# Shaping a minibinder for EACC1

The target was effector-associated constant component EACC1 from Streptomyces, possibly a single domain of it. Its binding site was a largely helical surface of hydrophobic and charged side chains. All structures and effects on binding here were a model's predictions, presumably reasonable but never measured.

Target sequence: MRVDVRVTAEADELRSLHNWLRADTDIRRSSSLTLQEQPPEPGQMGSLVDVIQLVTDNGWSAASFVVALAAWKRTRPQDPRIEIRRGDTVIVLTQCSDDEIDRVVRALETPAADAAPEA

Starting 66-residue binder: NKEAQIKKLYAEFKRFLKKLLRIAAKALAEVGDNDDDIIDIIKIVGKGAKIAYKNFKKKLDKILNS

Modelled complex:
Amino acid sequence: MRVDVRVTAEADELRSLHNWLRADTDIRRSSSLTLQEQPPEPGQMGSLVDVIQLVTDNGWSAASFVVALAAWKRTRPQDPRIEIRRGDTVIVLTQCSDDEIDRVVRALETPAADAAPEA
Amino acid sequence: NKEAQIKKLYAEFKRFLKKLLRIAAKALAEVGDNDDDIIDIIKIVGKGAKIAYKNFKKKLDKILNS
């Protein structure tokens, strides 16, 4: 499963998230974790656009991943906005409510055939 | 065959709970002694545990009814 994670914050926050996910030994054993740089938006110091790409083979539950993101977000004084993209589905974590976490987990666990848009 | 499936499911569930505890430990180490941050970390991990338990029960019922 391939998932792209973007944070709307300074580049240090994306690197902090990358290090957070890399420190999980289960992720390191069963997944690929790639930090990709994208050009920052012109004139925006706090809106650097960097993407962490997560490629998992197996053995990593969507719930574990979402909880790791939410926990990391709670440790940040800036309370960064997290955007999670899987294919055409984009979900934003802002408050990390029960509903947000459940929606992200369901989006990551949905089979591609059933999750396909009607387009 | 069902007994082997249930055993595997339970092992996966326990492994997942251990992951949640590791996540909690890392987050608690980062936030230090702030009571509000500690409580929120526990709530986030607790939400994960609830989701995992619901999924465990759902999968267990599926095995038992197959």
């Amino acid at each position: 499963m391939r998932v792209d994670v973007r944070v709307t914050a300074e580049a240090d926050e994306l690197r902090s998230l990358h290090n957070w996910l890399r420190a999980d030994t289960d992720i390191r054993r069963s997944s690929s974790l790639t930090l990709q740089e994208q050009p920052p938006e012109p004139g925006q110091m706090g809106s650097l656009v960097d993407v962490i790409q997560l490629v998992t083979d197996n053995g990593w539950s969507a719930a574990s991943f979402v909880v790791a993101l939410a926990a990391w977000k709670r440790t940040r004084p800036q309370d960064p906005r997290i955007e999670i993209r899987r294919g055409d589905t984009v979900i934003v974590l802002t408050q990390c409510s029960d509903d947000e976490i459940d929606r992200v987990v369901r989006a990551l666990e949905t089979p591609a055939a059933d999750a396909a848009p009607e387009a | 065959n069902k007994e082997a499936q249930i055993k595997k499911l339970y092992a996966e569930f326990k492994r997942f709970l251990k992951k949640l505890l590791r996540i909690a430990a890392k987050a608690l180490a980062e936030v230090g002694d702030n009571d509000d941050d500690i409580i929120d970390i526990i709530k986030i991990v607790g939400k994960g545990a609830k989701i995992a338990y619901k999924n465990f029960k759902k999968k267990l019922d599926k095995i038992l009814n197959s």

Binder helix 1 lay against target W20, D26, S64 and V67, while helix 2 met target R74, D98 and I101. Each step made replacements in the best design so far, the current lead. Residues belong to the binder unless marked as the target's.

## Step 1: E12Q and K26R

In helix 1, E12 had no steady contact, while K26 touched target W20 and hydrogen-bonded to its backbone. Predicted binding showed parity with the starting design, which was retained. R26 reproduced the lysine's contacts, and Q12 hydrogen-bonded to target W60 without evident benefit.

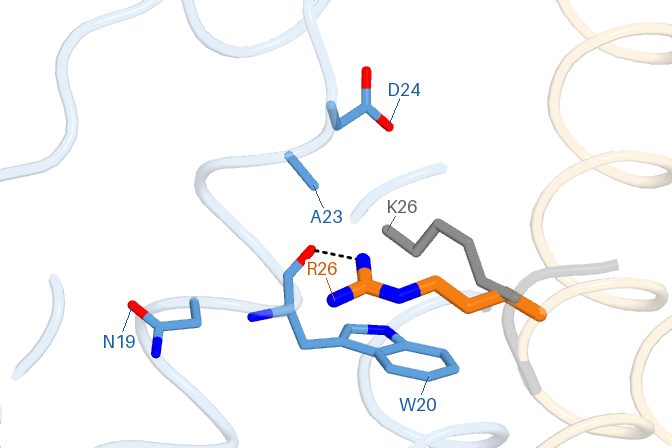
K26R is shown with the old side chain gray, the new one orange, and target W20, A23 and D24 blue. Here and below, any dashes link polar atoms that lie close in one sampled model; the description keeps to bonds found in a majority of the models.

## Step 2: K26R and K57R

K26, beside target W20, was replaced along with K57, a helix 2 residue without a steady partner. With both arginines in place, the binder was predicted to match the current lead, which stayed. Both replacements preserved charge, and neither added a contact.

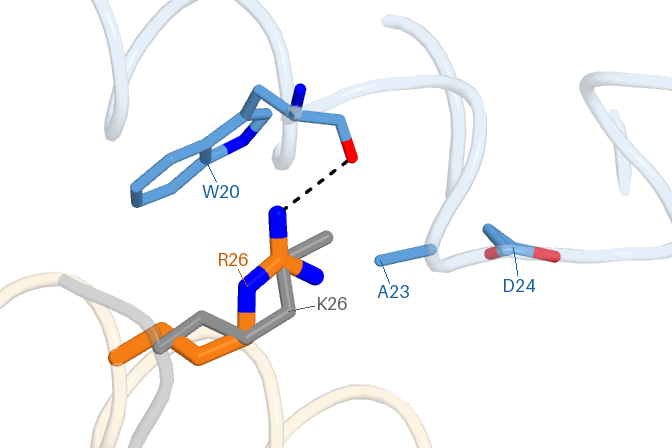
K26R is shown beside target W20, A23 and D24.

## Step 3: K19A and K26R

K19 in helix 1 touched target S64 and formed a salt bridge with target D26; K26 met target W20. The predicted effect was favorable, and both replacements were kept. A19 still touched target D26, and R26 added target A23. Since K26R had brought no gain in other pairings, shortening residue 19 probably mattered, despite the lost bridge.

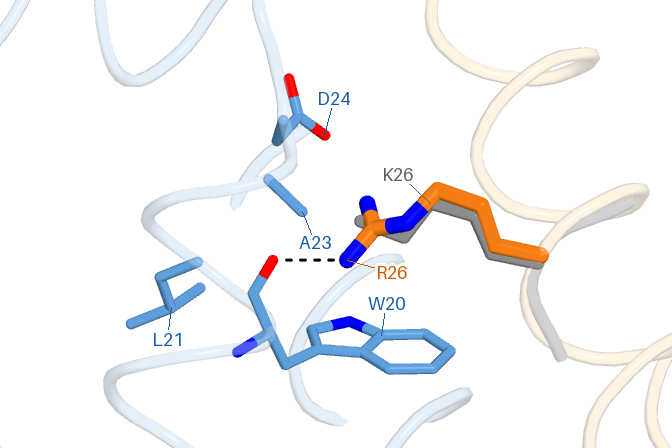
K26R is shown with target W20, L21 and A23.

## Step 4: K47R and I51Q

In helix 2, K47 paired with target D102, and I51 rested against target A63 and V105. Predicted affinity was compromised, and the pair was dropped. R47 bridged to target D98 instead, while Q51 only grazed target I101 and D102. Polar glutamine may have sacrificed useful hydrophobic packing.

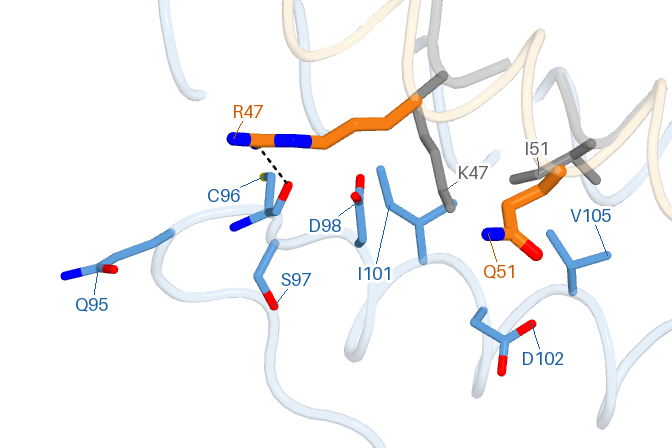
K47R and I51Q are shown with target D98, I101, D102 and V105.

## Step 5: R15N, E30D and I44L

R15 brushed target D26 and R29, E30 met target T75, and I44 touched target V67, A70 and R74. The model suggested a far less potent binder, which was discarded. N15 and D30 kept similar contacts, but L44 traded target R74 for target A71, and K47 lost its salt bridge. Leucine's different branching may have disturbed helix 2's fit, although it was not tested alone.

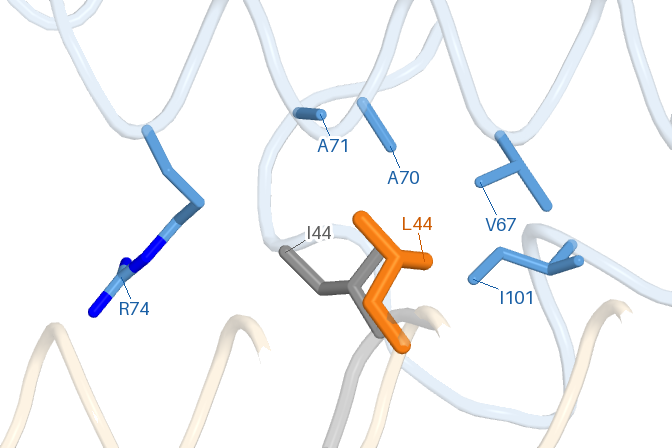
I44L is shown with target V67, A70, A71 and R74.

## Step 6: F16R and R26V

F16 in helix 1 covered target S61, A63 and S64, while R26 held target W20 and A23. Relative to the current lead, the pair made a far poorer predicted binder and was rejected. R16 exchanged its packing for a salt bridge with target D26, and V26 could not donate the side-chain hydrogen bond. The new bridge apparently did not repay these losses.

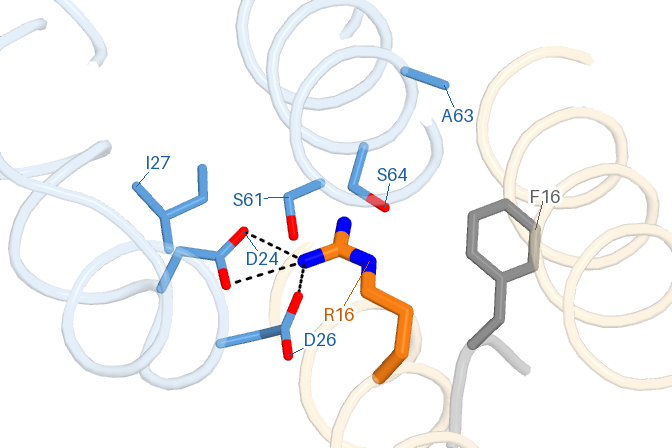
F16R is shown with target D26, S61, A63 and S64.

## Step 7: A27M and V31N

In helix 1, A27 lay against target W20, and V31 against target T75. The computed result was a large loss in binding, so neither replacement was kept. The binder could not be placed reliably, leaving its contacts unknown. Methionine may have crowded the tryptophan, or asparagine may have suited the site poorly.

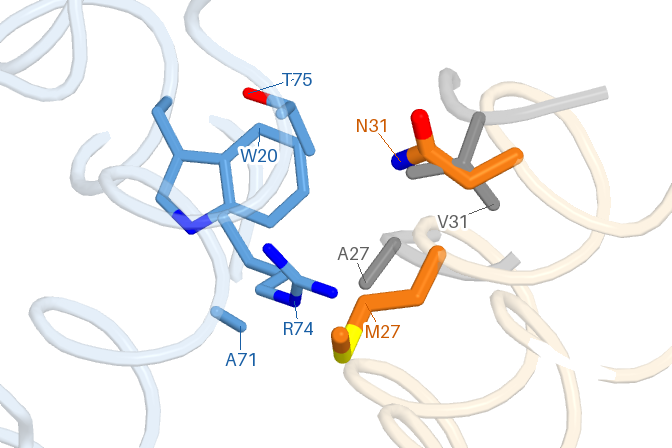
A27M and V31N are shown with target W20 and T75.

## Step 8: I41V, I44V and K47E

Both isoleucines touched target R74, and K47 paired with target D102. With these replacements, the binder was predicted to underperform the current lead and was set aside. The shorter valines largely withdrew from target R74, while E47 approached target D98 and D102. Reduced packing and repulsion between acids were both plausible causes.

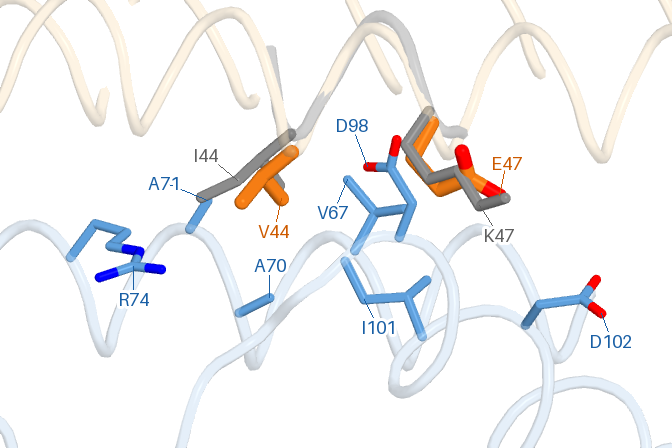
I44V and K47E are shown with target R74, D98 and D102.

## Step 9: K47T and I51L

K47 contacted target D98, I101 and D102, and I51 met target A63 and V105. The pair had essentially no predicted effect and was not adopted. T47 hydrogen-bonded to target D98, and L51 retained target V105, suggesting that the lysine's salt bridge was replaceable.

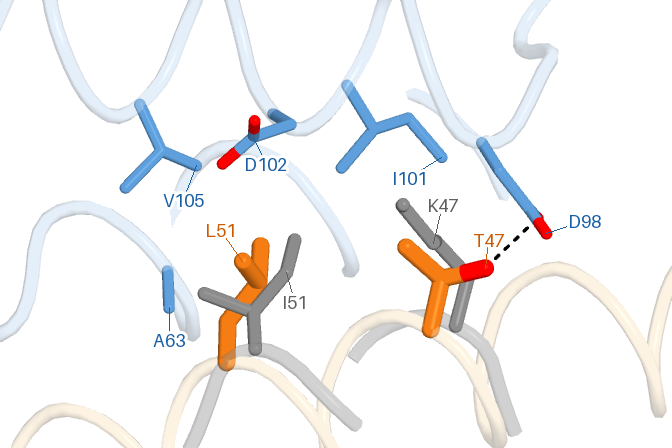
K47T and I51L are shown with target D98, D102 and V105.

## Step 10: F16K and D37T

F16 lay over target S61, A63 and S64, while D37 in helix 2 bridged to target R74. Predicted affinity was severely compromised, and the current lead stood. The binder shifted, with K16 against target W60 and T37 scarcely reaching target R74. Each helix had probably lost an anchor.

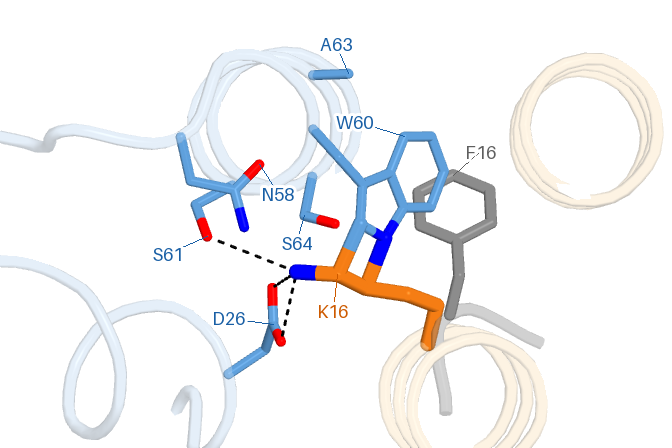
F16K is shown with target W60, S61, A63 and S64.

## Step 11: R26A and K47P

R26 hydrogen-bonded to target W20, and K47 paired with target D102. The replacements were expected to render the binder far less potent and were discarded. Both polar interactions vanished, although some packing remained. Proline, lacking a backbone amide hydrogen, may also have destabilized helix 2.

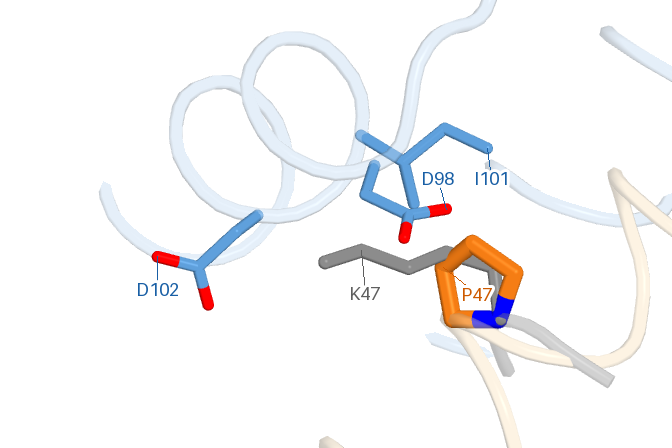
K47P is shown with target D98, I101 and D102.

## Step 12: R26K and N55A

R26 bonded to the backbone of target W20, and N55 in helix 2 to target E109. The pair made a poorer predicted binder than the current lead and was dropped. K26 still touched target W20, and A55 met target W60, but both hydrogen bonds disappeared, perhaps explaining the decline. Lysine had made its bond in the starting design, so that loss seemed to depend on context.

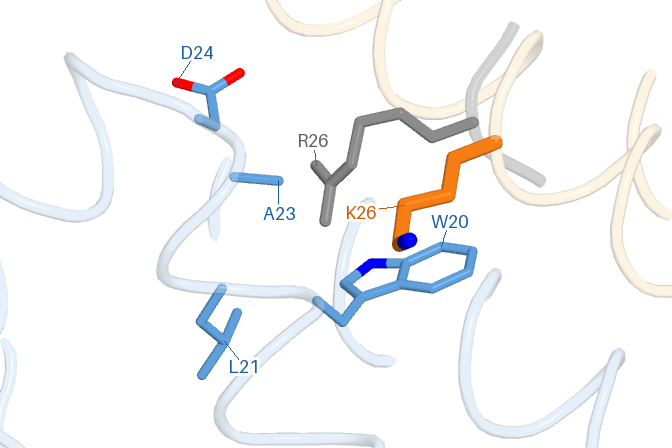
R26K is shown with target W20 and A23.

## Step 13: L20F and A27N

In helix 1, L20 touched target V67, and A27 target W20. Predicted binding showed a large loss, and the variant was rejected. No dependable arrangement of the complex emerged. Both side chains had grown, so crowding was a possible cause.

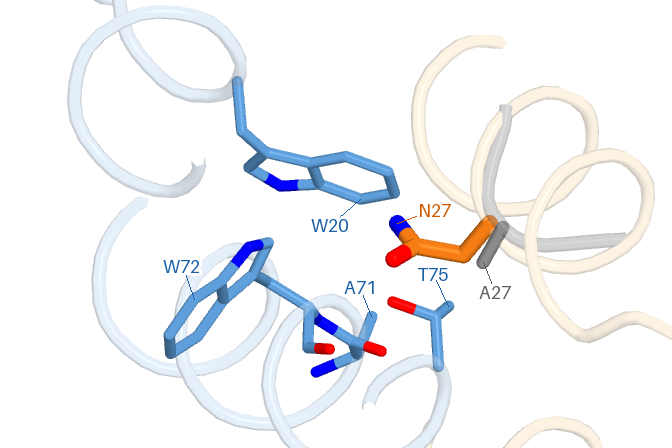
A27N, overlaid on the earlier design's pose, is shown with target W20, A71 and T75.

## Step 14: A52G and K54R

Neither A52 nor K54 in helix 2 had a steady contact. With both replaced, the binder was predicted to outperform the current lead and succeeded it. R54 bridged to target D102, despite nearby positive target R106. G52 grazed target W60, which E12, F13 and F16 now engaged. Both the bridge and extra room for the tryptophan may have helped.

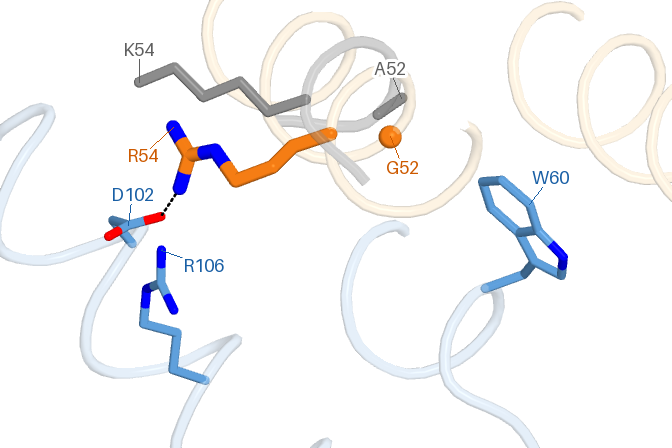
A52G and K54R are shown with target W60, D102 and R106.

## Step 15: R22Q, K47R and G52M

R22 brushed target T25, K47 touched target D98, I101 and D102, and G52 skimmed target W60. The predicted effect was unfavorable, and none was kept. Q22 had no steady partner, and R47 bridged to target D98. M52 reached target W60, A63 and S64, while F16 lost the latter two, suggesting that methionine displaced the aromatic ring.

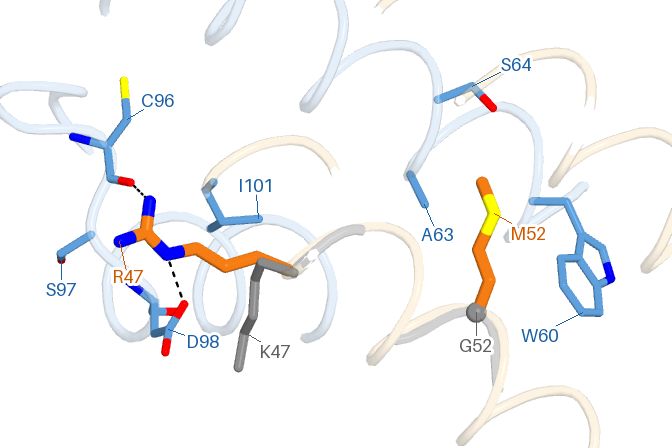
K47R and G52M are shown with target W60, A63, S64 and D98.

## Step 16: E30I, K47A and N55M

E30 touched target T75, K47 lay along target D98, I101 and D102, and N55 met target W60 and hydrogen-bonded to target E109. Predicted affinity improved, and all three were carried forward. I30 added target W20, A47 retained only target D98, and M55 spread across target G59, W60, A63 and E109. Broader nonpolar packing plausibly helped, as might a new bridge from R54 to target E109.

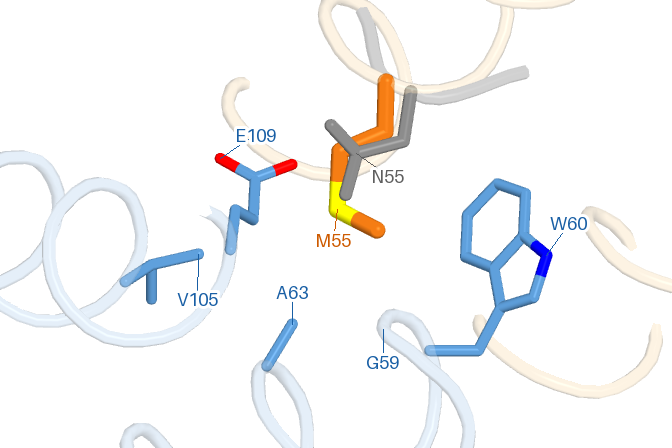
N55M is shown with target G59, W60, A63 and E109.

## Step 17: A27G and R54E

A27 rested on target W20, while R54 bridged to target D102 and E109. The model suggested a less potent binder, so the current lead remained. G27 hardly reached target W20, and E54 had no steady contact. Reversing the charge beside two acids and removing alanine's methyl group probably both carried a cost.

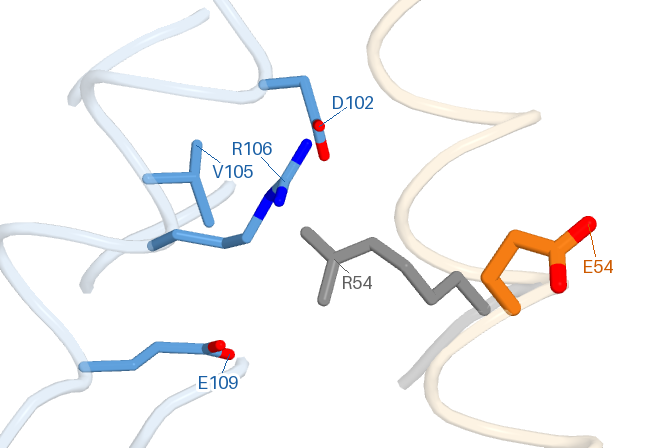
R54E is shown with target D102, R106 and E109.

## The resulting design

The best design came from step 16 and carried K19A, K26R, E30I, K47A, A52G, K54R and N55M. Its predicted binding was far better than the start's, with a confidently modelled interface.

Final sequence: NKEAQIKKLYAEFKRFLKALLRIAARALAIVGDNDDDIIDIIKIVGAGAKIGYRMFKKKLDKILNS

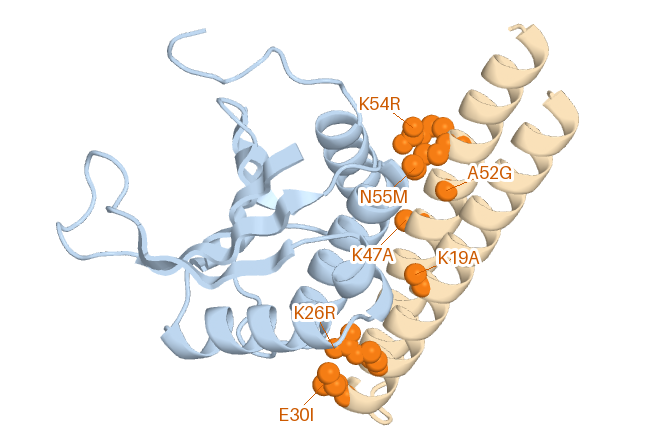
The final complex is shown with the target pale blue, the binder pale orange and the replaced side chains as orange spheres.

## What this target wants

Because replacements came in groups, preferences at single positions remained inferences. On helix 1, the predictions favored aromatic F16 against target W60, A63 and S64, with aliphatic L20 and I23 against target V67. Around target W20, they favored hydrogen-bonding R26, small A27 and hydrophobic I30.

On helix 2, they favored acidic D37 and D40 and branched I41 and I44 around target R74. Isoleucine or leucine at 51 suited target V105, R54 complemented target D102 and E109, and M55 covered target W60. Small residues sufficed at 19, 47 and 52.

The predictions disfavored variants with positive charge at 16, larger residues at 27 or 52, glutamine at 51, proline or arginine at 47, or glutamate at 47 or 54, facing the target's acids.